Client: Which surface of archaeal transcription elongation factor Spt5 does the binder cover?

Consultant: An exposed strand edge and the helices flanking it. Every structure and binding effect here is a prediction model's best guess, not a measurement.

Client: Here is the target: MVDETGTQEQAEQAEEKSKPEENKGSMIFSLRTTANREDQVVDFLAASAKKKKLEIYSVIRPHGMRSYIFIEAANRIEAETAAFEVPYARGVLPEPVPYEEIEHMVETVKKEINIQKGDIAEIISGPFKREKCKITKVDKEKEEVVVELLEAAVPIPITLKIDSLKVIRREEGE

And the starting binder, our first working design: ESEEEIANMTKEEFEELAKKNGFTAVYEKDFDDDEKSGYFLLKNEGTTILLRKKKSRIAKLLR

Computed backbone of the complex, before any changes:
């Protein structure tokens, strides 16, 4: 009469009791926010994650993206719990964001930061689109640069937003 | 590996790495806990990133 002992052990074995120890297994989610409140939501999420001791590993807020920020967390439940009752947070989207998309966003920001006087860039938006120019002044506070078109007969200074440019050549190393 | 290097950096070393990459960096410790579980707030002209140095996969992008 040992049938019951075997059954009890098998029932316990049905529970998920082992999972890989992975600290590299984070997920990234989009969180919708009220427009123009993204920075406040970042601050609130930090406070929420600290208070609730959640596995929130990062929050990424690209300045060119309206009404959305990204949350790196151990899983969706951690992200949702962090955003619960946070002012201006309007819901964690169901689809995880591929890590490669975040990498591209951060790399794009690093390119904008690496704009410096003397760089050669291509204008990618606005009335001077496709024109090549030289950076003559950088105003990081206004997120603007002053450039001179390379092909213009007279060097006319033009003020552009940093995100209207793509650096294509730098004389000095990286 | 750069992940292990970042995880082993001091607070000051990580702040310098962030500044080298064009971010301002401020450390915000937990409200009632020690300084080990806080967040770095990184800002530049294009983005704001809040992260835990040891746990975030995003931290290695600062190389």
């Amino acid at each position: 009469m040992v049938d019951e002992t075997g059954t009890q052990e098998q029932a316990e074995q049905a529970e998920e009791k082992s999972k890989p120890e992975e600290n590299k297994g984070s997920m990234i989610f989009s969180l919708r926010t009220t427009a123009n409140r993204e920075d406040q939501v970042v601050d609130f999420l930090a406070a929420s994650a600290k208070k609730k001791k959640l596995e929130i590993y990062s929050v990424i807020r690209p300045h060119g993206m309206r009404s959305y920020i990204f949350i790196e967390a151990a899983n969706r439940i951690e992200a949702e719990t962090a955003a619960f009752e946070v002012p201006y947070a309007r819901g964690v989207l169901p689809e995880p964001v591929p890590y490669e998309e975040i990498e591209h966003m951060v790399e794009t920001v690093k390119k904008e930061i690496n704009i410096q006087k003397g760089d050669i860039a291509e204008i990618i938006s606005g009335p001077f689109k496709r024109e090549k120019c030289k950076i003559t002044k950088v105003d990081k506070e206004k997120e603007e640069v002053v450039v001179e078109l390379l092909e213009a007969a007279v060097p006319i200074p033009i003020t552009l937003k940093i995100d209207s440019l793509k650096v294509i050549r730098r004389e000095e190393g990286e | 590996e750069s992940e292990e290097e970042i995880a082993n950096m001091t607070k000051e070393e990580f702040e310098e790495l962030a500044k080298k990459n064009g971010f301002t960096a401020v450390y915000e410790k937990d409200f009632d806990d020690d300084e080990k579980s806080g967040y770095f707030l990184l800002k530049n002209e294009g983005t704001t990133i809040l992260l835990r140095k040891k746990k975030s996969r995003i931290a290695k992008l600062l190389r």

Categorise D30E, E45Q and L62S together: affinity-enhancing, reducing or neutral? Binder Asp30 rests against target Lys50, Glu45's backbone hydrogen-bonds to target His63, and Leu62 grazes target Lys110.

Consultant: Predicted to be strongly affinity-reducing, so we keep the start. The variant has no reliable bound arrangement, leaving the cause unclear.

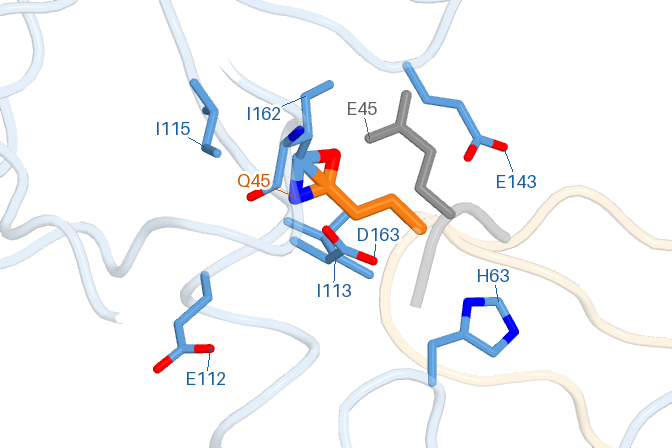
E45Q near target His63 and Ile113, with the old side chain gray, the new orange and target residues blue. Only one of the repeated predictions is pictured each time, with dashes for its possible hydrogen bonds; a bond that most other predictions lack is treated as absent in the text.

Client: What happens with T48Y and I58R? Thr48 hydrogen-bonds to target Arg61 and His63; Ile58 lies against target Tyr99 and Ile102.

Consultant: Predicted binding deteriorates sharply, and both are dropped. No dependable complex emerges. Losing threonine's small hydroxyl side chain or pushing a charge into a nonpolar patch could each be responsible.

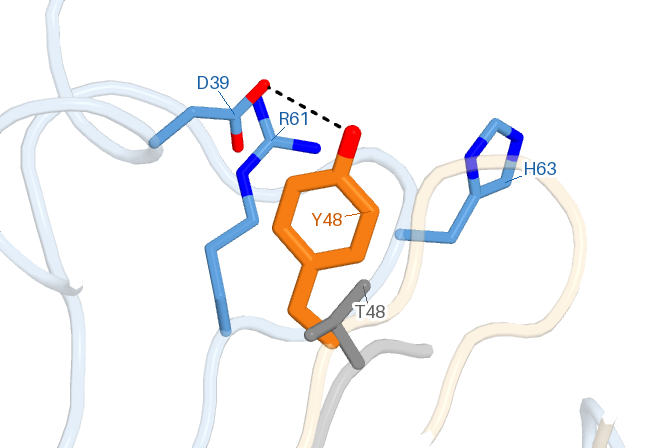
T48Y beside target Asp39, Arg61 and His63.

Client: Do K29F and T47I make the binder less sticky? Lys29 brushes target Lys50, and Thr47 hydrogen-bonds to target Arg61's backbone.

Consultant: No, it is predicted to be stickier, and becomes the working design. Phe29 meets target Ala46 and Lys50, while Ile47 nestles among target Ile60, Pro62 and Val109. Both plausibly bury nonpolar surface, though their contributions cannot be separated.

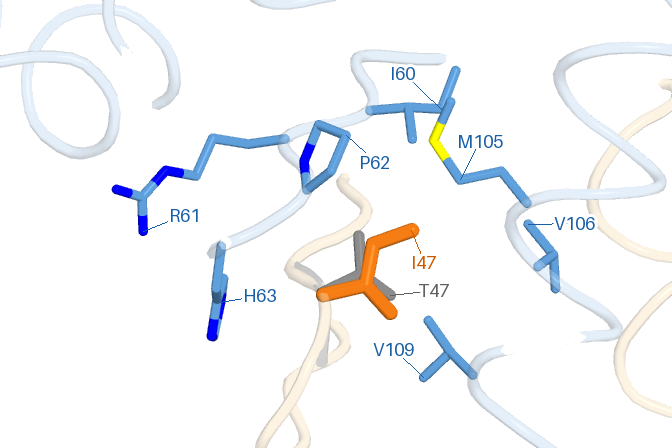
T47I among target Ile60, Pro62 and Val109.

Client: Do I49A, K55R and K60Y bring stronger binding? Ile49 contacts target Ile60, Lys55 contacts target Tyr57, and Lys60 has no lasting partner.

Consultant: No, modelled binding weakens, so none stays. Arg55 adds a salt bridge to target Glu55, but Ala49 hardly reaches the target, and binder Ile47 loses target Ile60 and Pro62. Lost packing may outweigh the new bridge.

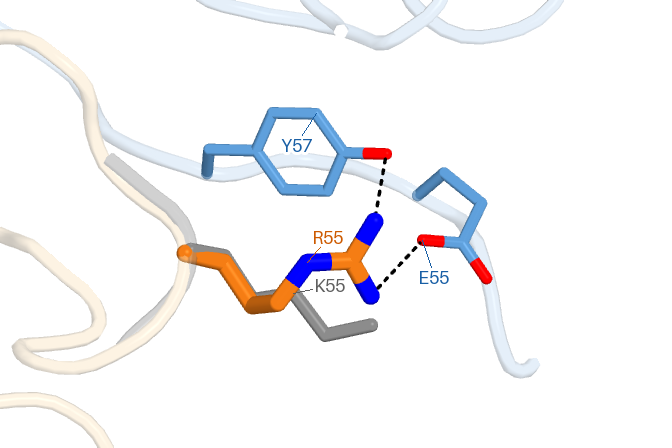
K55R beside target Glu55 and Tyr57.

Client: How do E28L, D30E and F40Y alter the interaction? Of the old residues, only Asp30 even skims the target, at Lys50.

Consultant: The computed interaction is enhanced, and all three carry forward. Their own contacts explain little: Leu28 merely grazes target Ala46. The benefit may be indirect, since binder Phe31 now reaches target Lys53 and binder Arg52 forms a salt bridge with target Glu55.

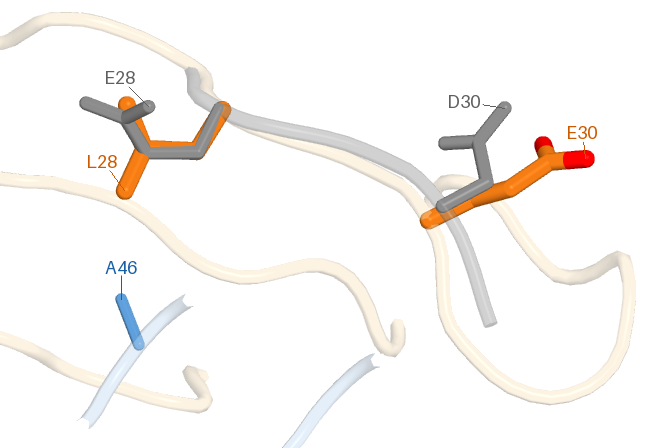
D30E and E28L with target Ala46, the old binder overlaid on the new pose.

Client: How would you categorise S56N? Ser56 touches target Tyr57 and hydrogen-bonds to target Glu72.

Consultant: Affinity-enhancing in the prediction, so it joins the working design. Asn56 keeps the tyrosine contact but loses the hydrogen bond. Binder Arg57 now leans on target Glu72, and binder Leu61 on target Tyr99, suggesting that the loop and following helix settle differently.

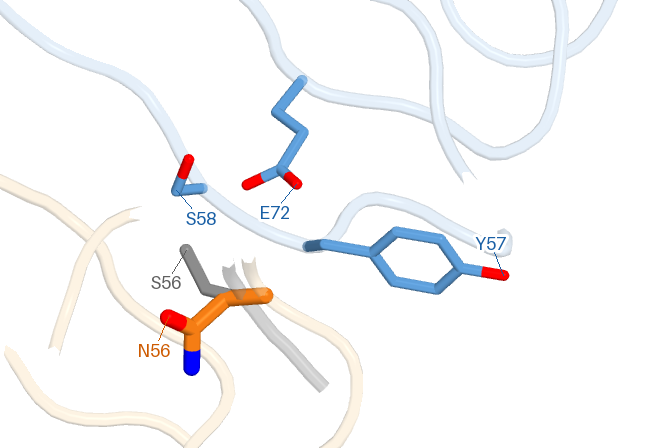
S56N near target Tyr57, Ser58 and Glu72.

Client: What happens with F31D, R57Y and L62F? Phe31 covers target Lys50 and Lys53, Arg57 contacts target Glu72 and Tyr99, and Leu62 skims target Lys110.

Consultant: Binding is expected to deteriorate greatly; we discard them. Tyr57 adds contacts with target Gly25 and Ser26, but Asp31 holds neither lysine despite its opposite charge. Their hydrocarbon stems may prefer a ring, although the other replacements could contribute.

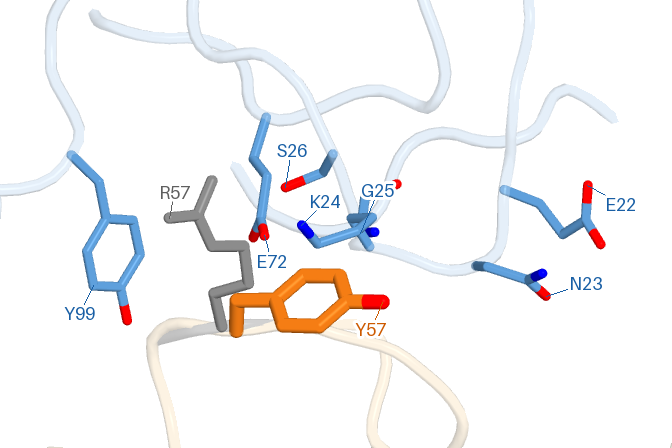
R57Y among target Gly25, Ser26, Glu72 and Tyr99.

Client: Is the binder less sticky with I58Y? Ile58 currently sits against target Ser58 and Ile60.

Consultant: Yes, less sticky as modelled, so isoleucine stays. Tyrosine reaches target Ile28, Ile60, Glu72, Tyr99 and Ile102, but binder Leu61 loses target Tyr99. The larger ring may crowd its neighbour: more contacts need not mean a better fit.

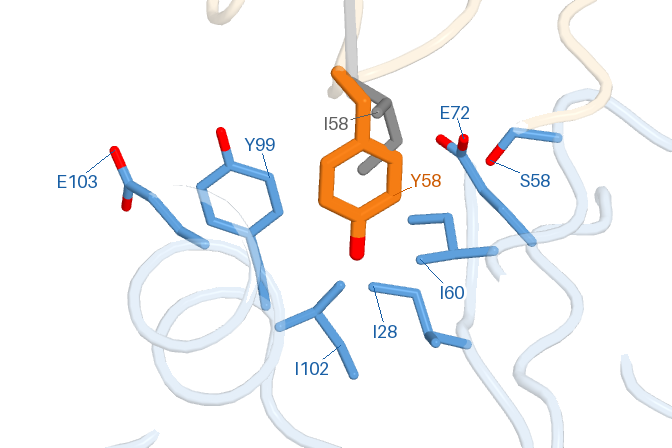
I58Y among target Ile28, Ile60, Tyr99 and Ile102.

Client: Do N44H, K55I and K60I strengthen binding? Asn44 grazes target His63 and Ile113, Lys55 lies on target Tyr57, and Lys60 brushes target Tyr99.

Consultant: No, predicted binding weakens, and the working design stands. His44 meets target Val109, but neither isoleucine finds a steady partner, and binder Arg57 loses target Glu72. Perhaps that loop shifts unfavorably.

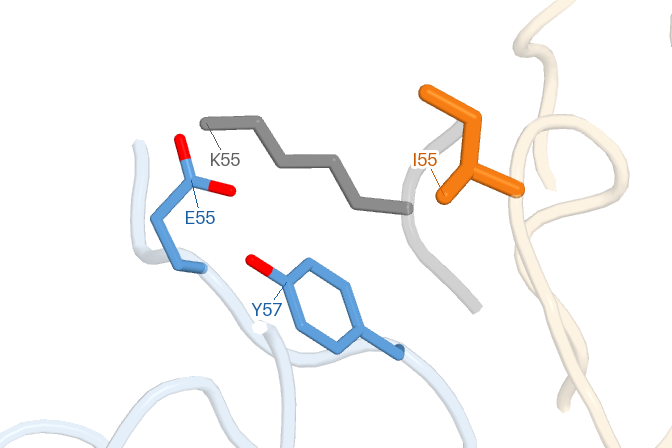
K55I with target Glu55 and Tyr57.

Client: State how I47T, T48L and R52S alter the interaction. Ile47 touches target Ile60, Pro62 and Val109; Thr48 bonds to target Arg61 and His63; Arg52 engages target Glu55 and Tyr57.

Consultant: The computed interaction is greatly diminished, so none is kept. Leu48 reaches target Asp39 and Val42 but loses the His63 bonds. Thr47 trades packing for a hydrogen bond, and Ser52 forfeits the salt bridge. Any of these losses could matter.

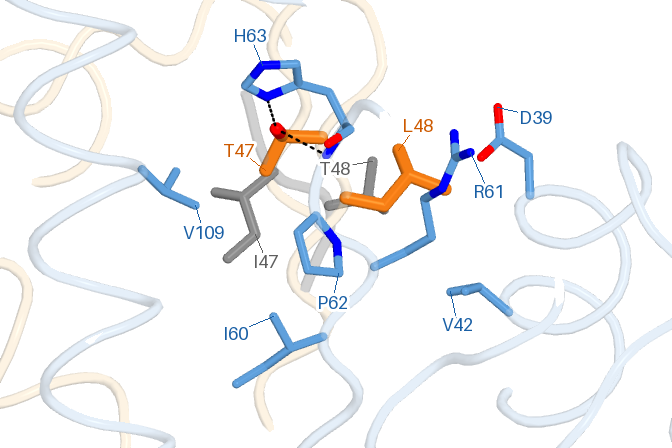
T48L and I47T near target Asp39, Val42, Pro62 and His63.

Client: Categorise R57Y alone. Arg57 rests on target Glu72 and Tyr99, its backbone hydrogen-bonding to both.

Consultant: Predicted to be affinity-reducing; arginine stays. Tyrosine gains a hydrogen bond to target Glu103 but loses the Tyr99 bond and Glu72 packing, perhaps being less adaptable. The milder decline suggests that F31D, L62F or both added to the earlier loss.

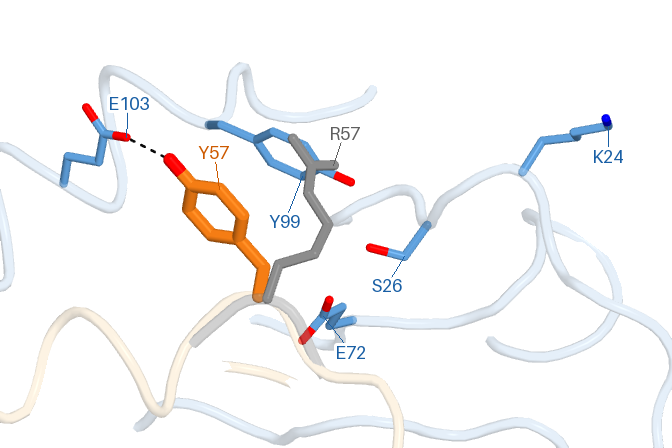
R57Y near target Glu72, Tyr99 and Glu103.

Client: What happens with L41V, N44R and T48F? Leu41 skims target Val42 and Asp43, Asn44 skims target His63 and Ile113, and Thr48 holds target Arg61 and His63.

Consultant: Modelled binding deteriorates steeply, so we leave these behind. Arg44 gains target Val109 and Lys110, while Val41 loses touch. Phe48, like leucine, reaches target Asp39 and Val42 but gives up His63, again hinting that those hydrogen bonds matter.

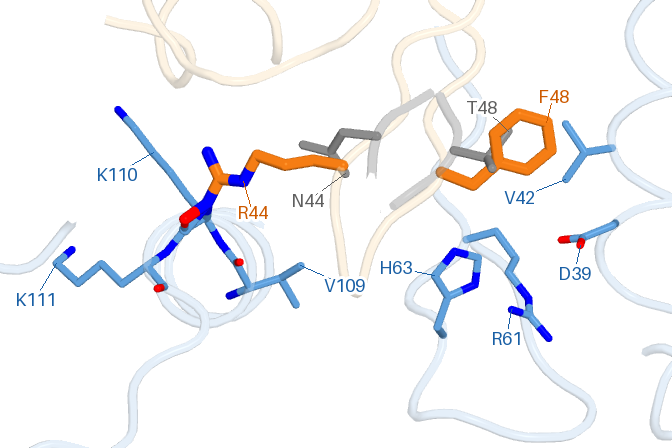
T48F and N44R with target Asp39, His63, Val109 and Lys110.

Client: Do I49Y and R63Y make it less sticky? Ile49 lightly touches target Val59 and Ile60; Arg63's backbone bonds to target Lys110.

Consultant: Yes, far less sticky by prediction, and both are rejected. Tyr49 presses on target Ile60, and Tyr63 loses the Lys110 bond. Crowding beside the strand is possible, but the contacts hardly explain so large a decline.

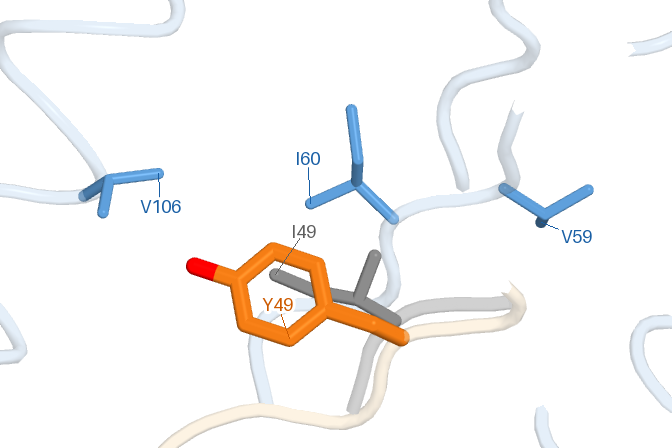
I49Y near target Val59, Ile60 and Val106.

Client: Does F29E give stronger binding? Phe29 lies against target Lys50.

Consultant: No, binding is expected to weaken, so phenylalanine remains. Glu29 finds no lasting partner, and binder Phe31 loses target Lys53. As at position 31, covering the lysine seems more useful than offering it an acid.

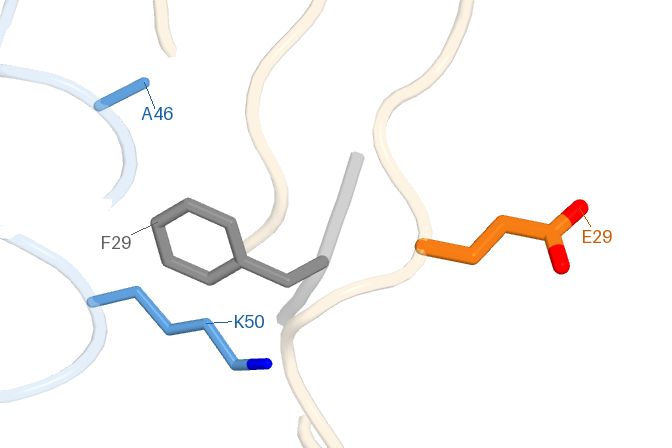
F29E with target Ala46 and Lys50.

Client: How does L61I alter the interaction? Leu61 touches target Tyr99, Glu103 and Val106, with a backbone bond to target Lys110.

Consultant: The predicted interaction is diminished; leucine stays. Ile61 retains only Val106 and the Lys110 bond. Branching closer to the backbone probably limits its reach across the target helix.

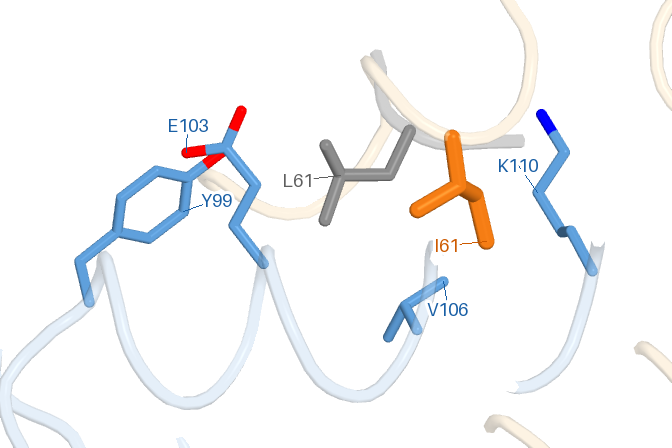
L61I beside target Tyr99, Glu103, Val106 and Lys110.

Client: Which category fits I58H? Ile58 still contacts target Ser58 and Ile60.

Consultant: Strongly affinity-reducing as computed, so it is dropped. His58 meets target Ile60, Tyr99 and Ile102, while binder Leu61 loses target Tyr99 and Glu103. Together with the tyrosine and arginine variants, this suggests a site suited to a compact, nonpolar side chain.

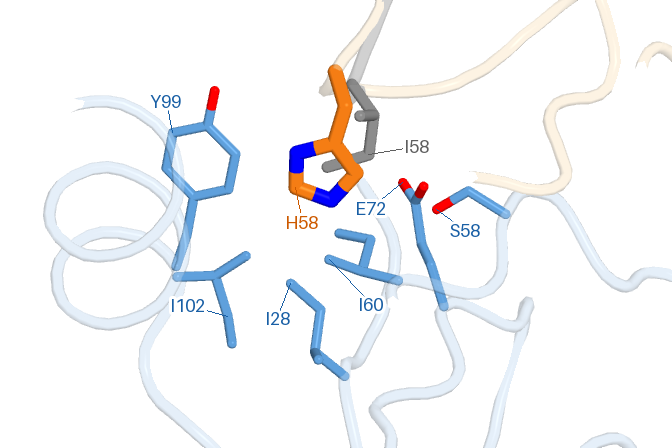
I58H among target Ile60, Tyr99 and Ile102.

Client: Which design comes out best?

Consultant: The one carrying E28L, K29F, D30E, F40Y, T47I and S56N, predicted to bind far better than the start, with a confidently modelled interface: ESEEEIANMTKEEFEELAKKNGFTAVYLFEFDDDEKSGYYLLKNEGITILLRKKKNRIAKLLR

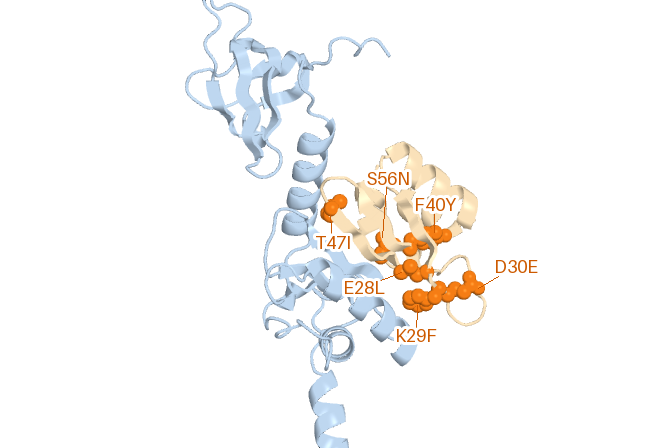
The final complex, with the target pale blue, the binder pale orange and side chains changed from the start as orange spheres.

Client: What does this target want from a binder?

Consultant: The predictions favor a strand whose backbone at positions 48, 50 and 52 pairs with target Arg61, Val59 and Tyr57. Along it, they favor nonpolar Ile47 and Leu50, small polar Thr48 for target His63, and positive Arg52 for target Glu55, though none of these is tested alone.

On one flank, they favor aromatic Phe29 and Phe31 over target Lys50 and Lys53. On the other, they favor Asn56 beside target Tyr57, flexible Arg57 against target Glu72 and Tyr99, compact Ile58 on target Ile60, and Leu61 across the target helix.

They argue against acids at binder positions 29 and 31, bulky or polar replacements at 58, tyrosine at 57 and isoleucine at 61. Less certainly, they also discourage enlarging Thr48 or resizing Ile49.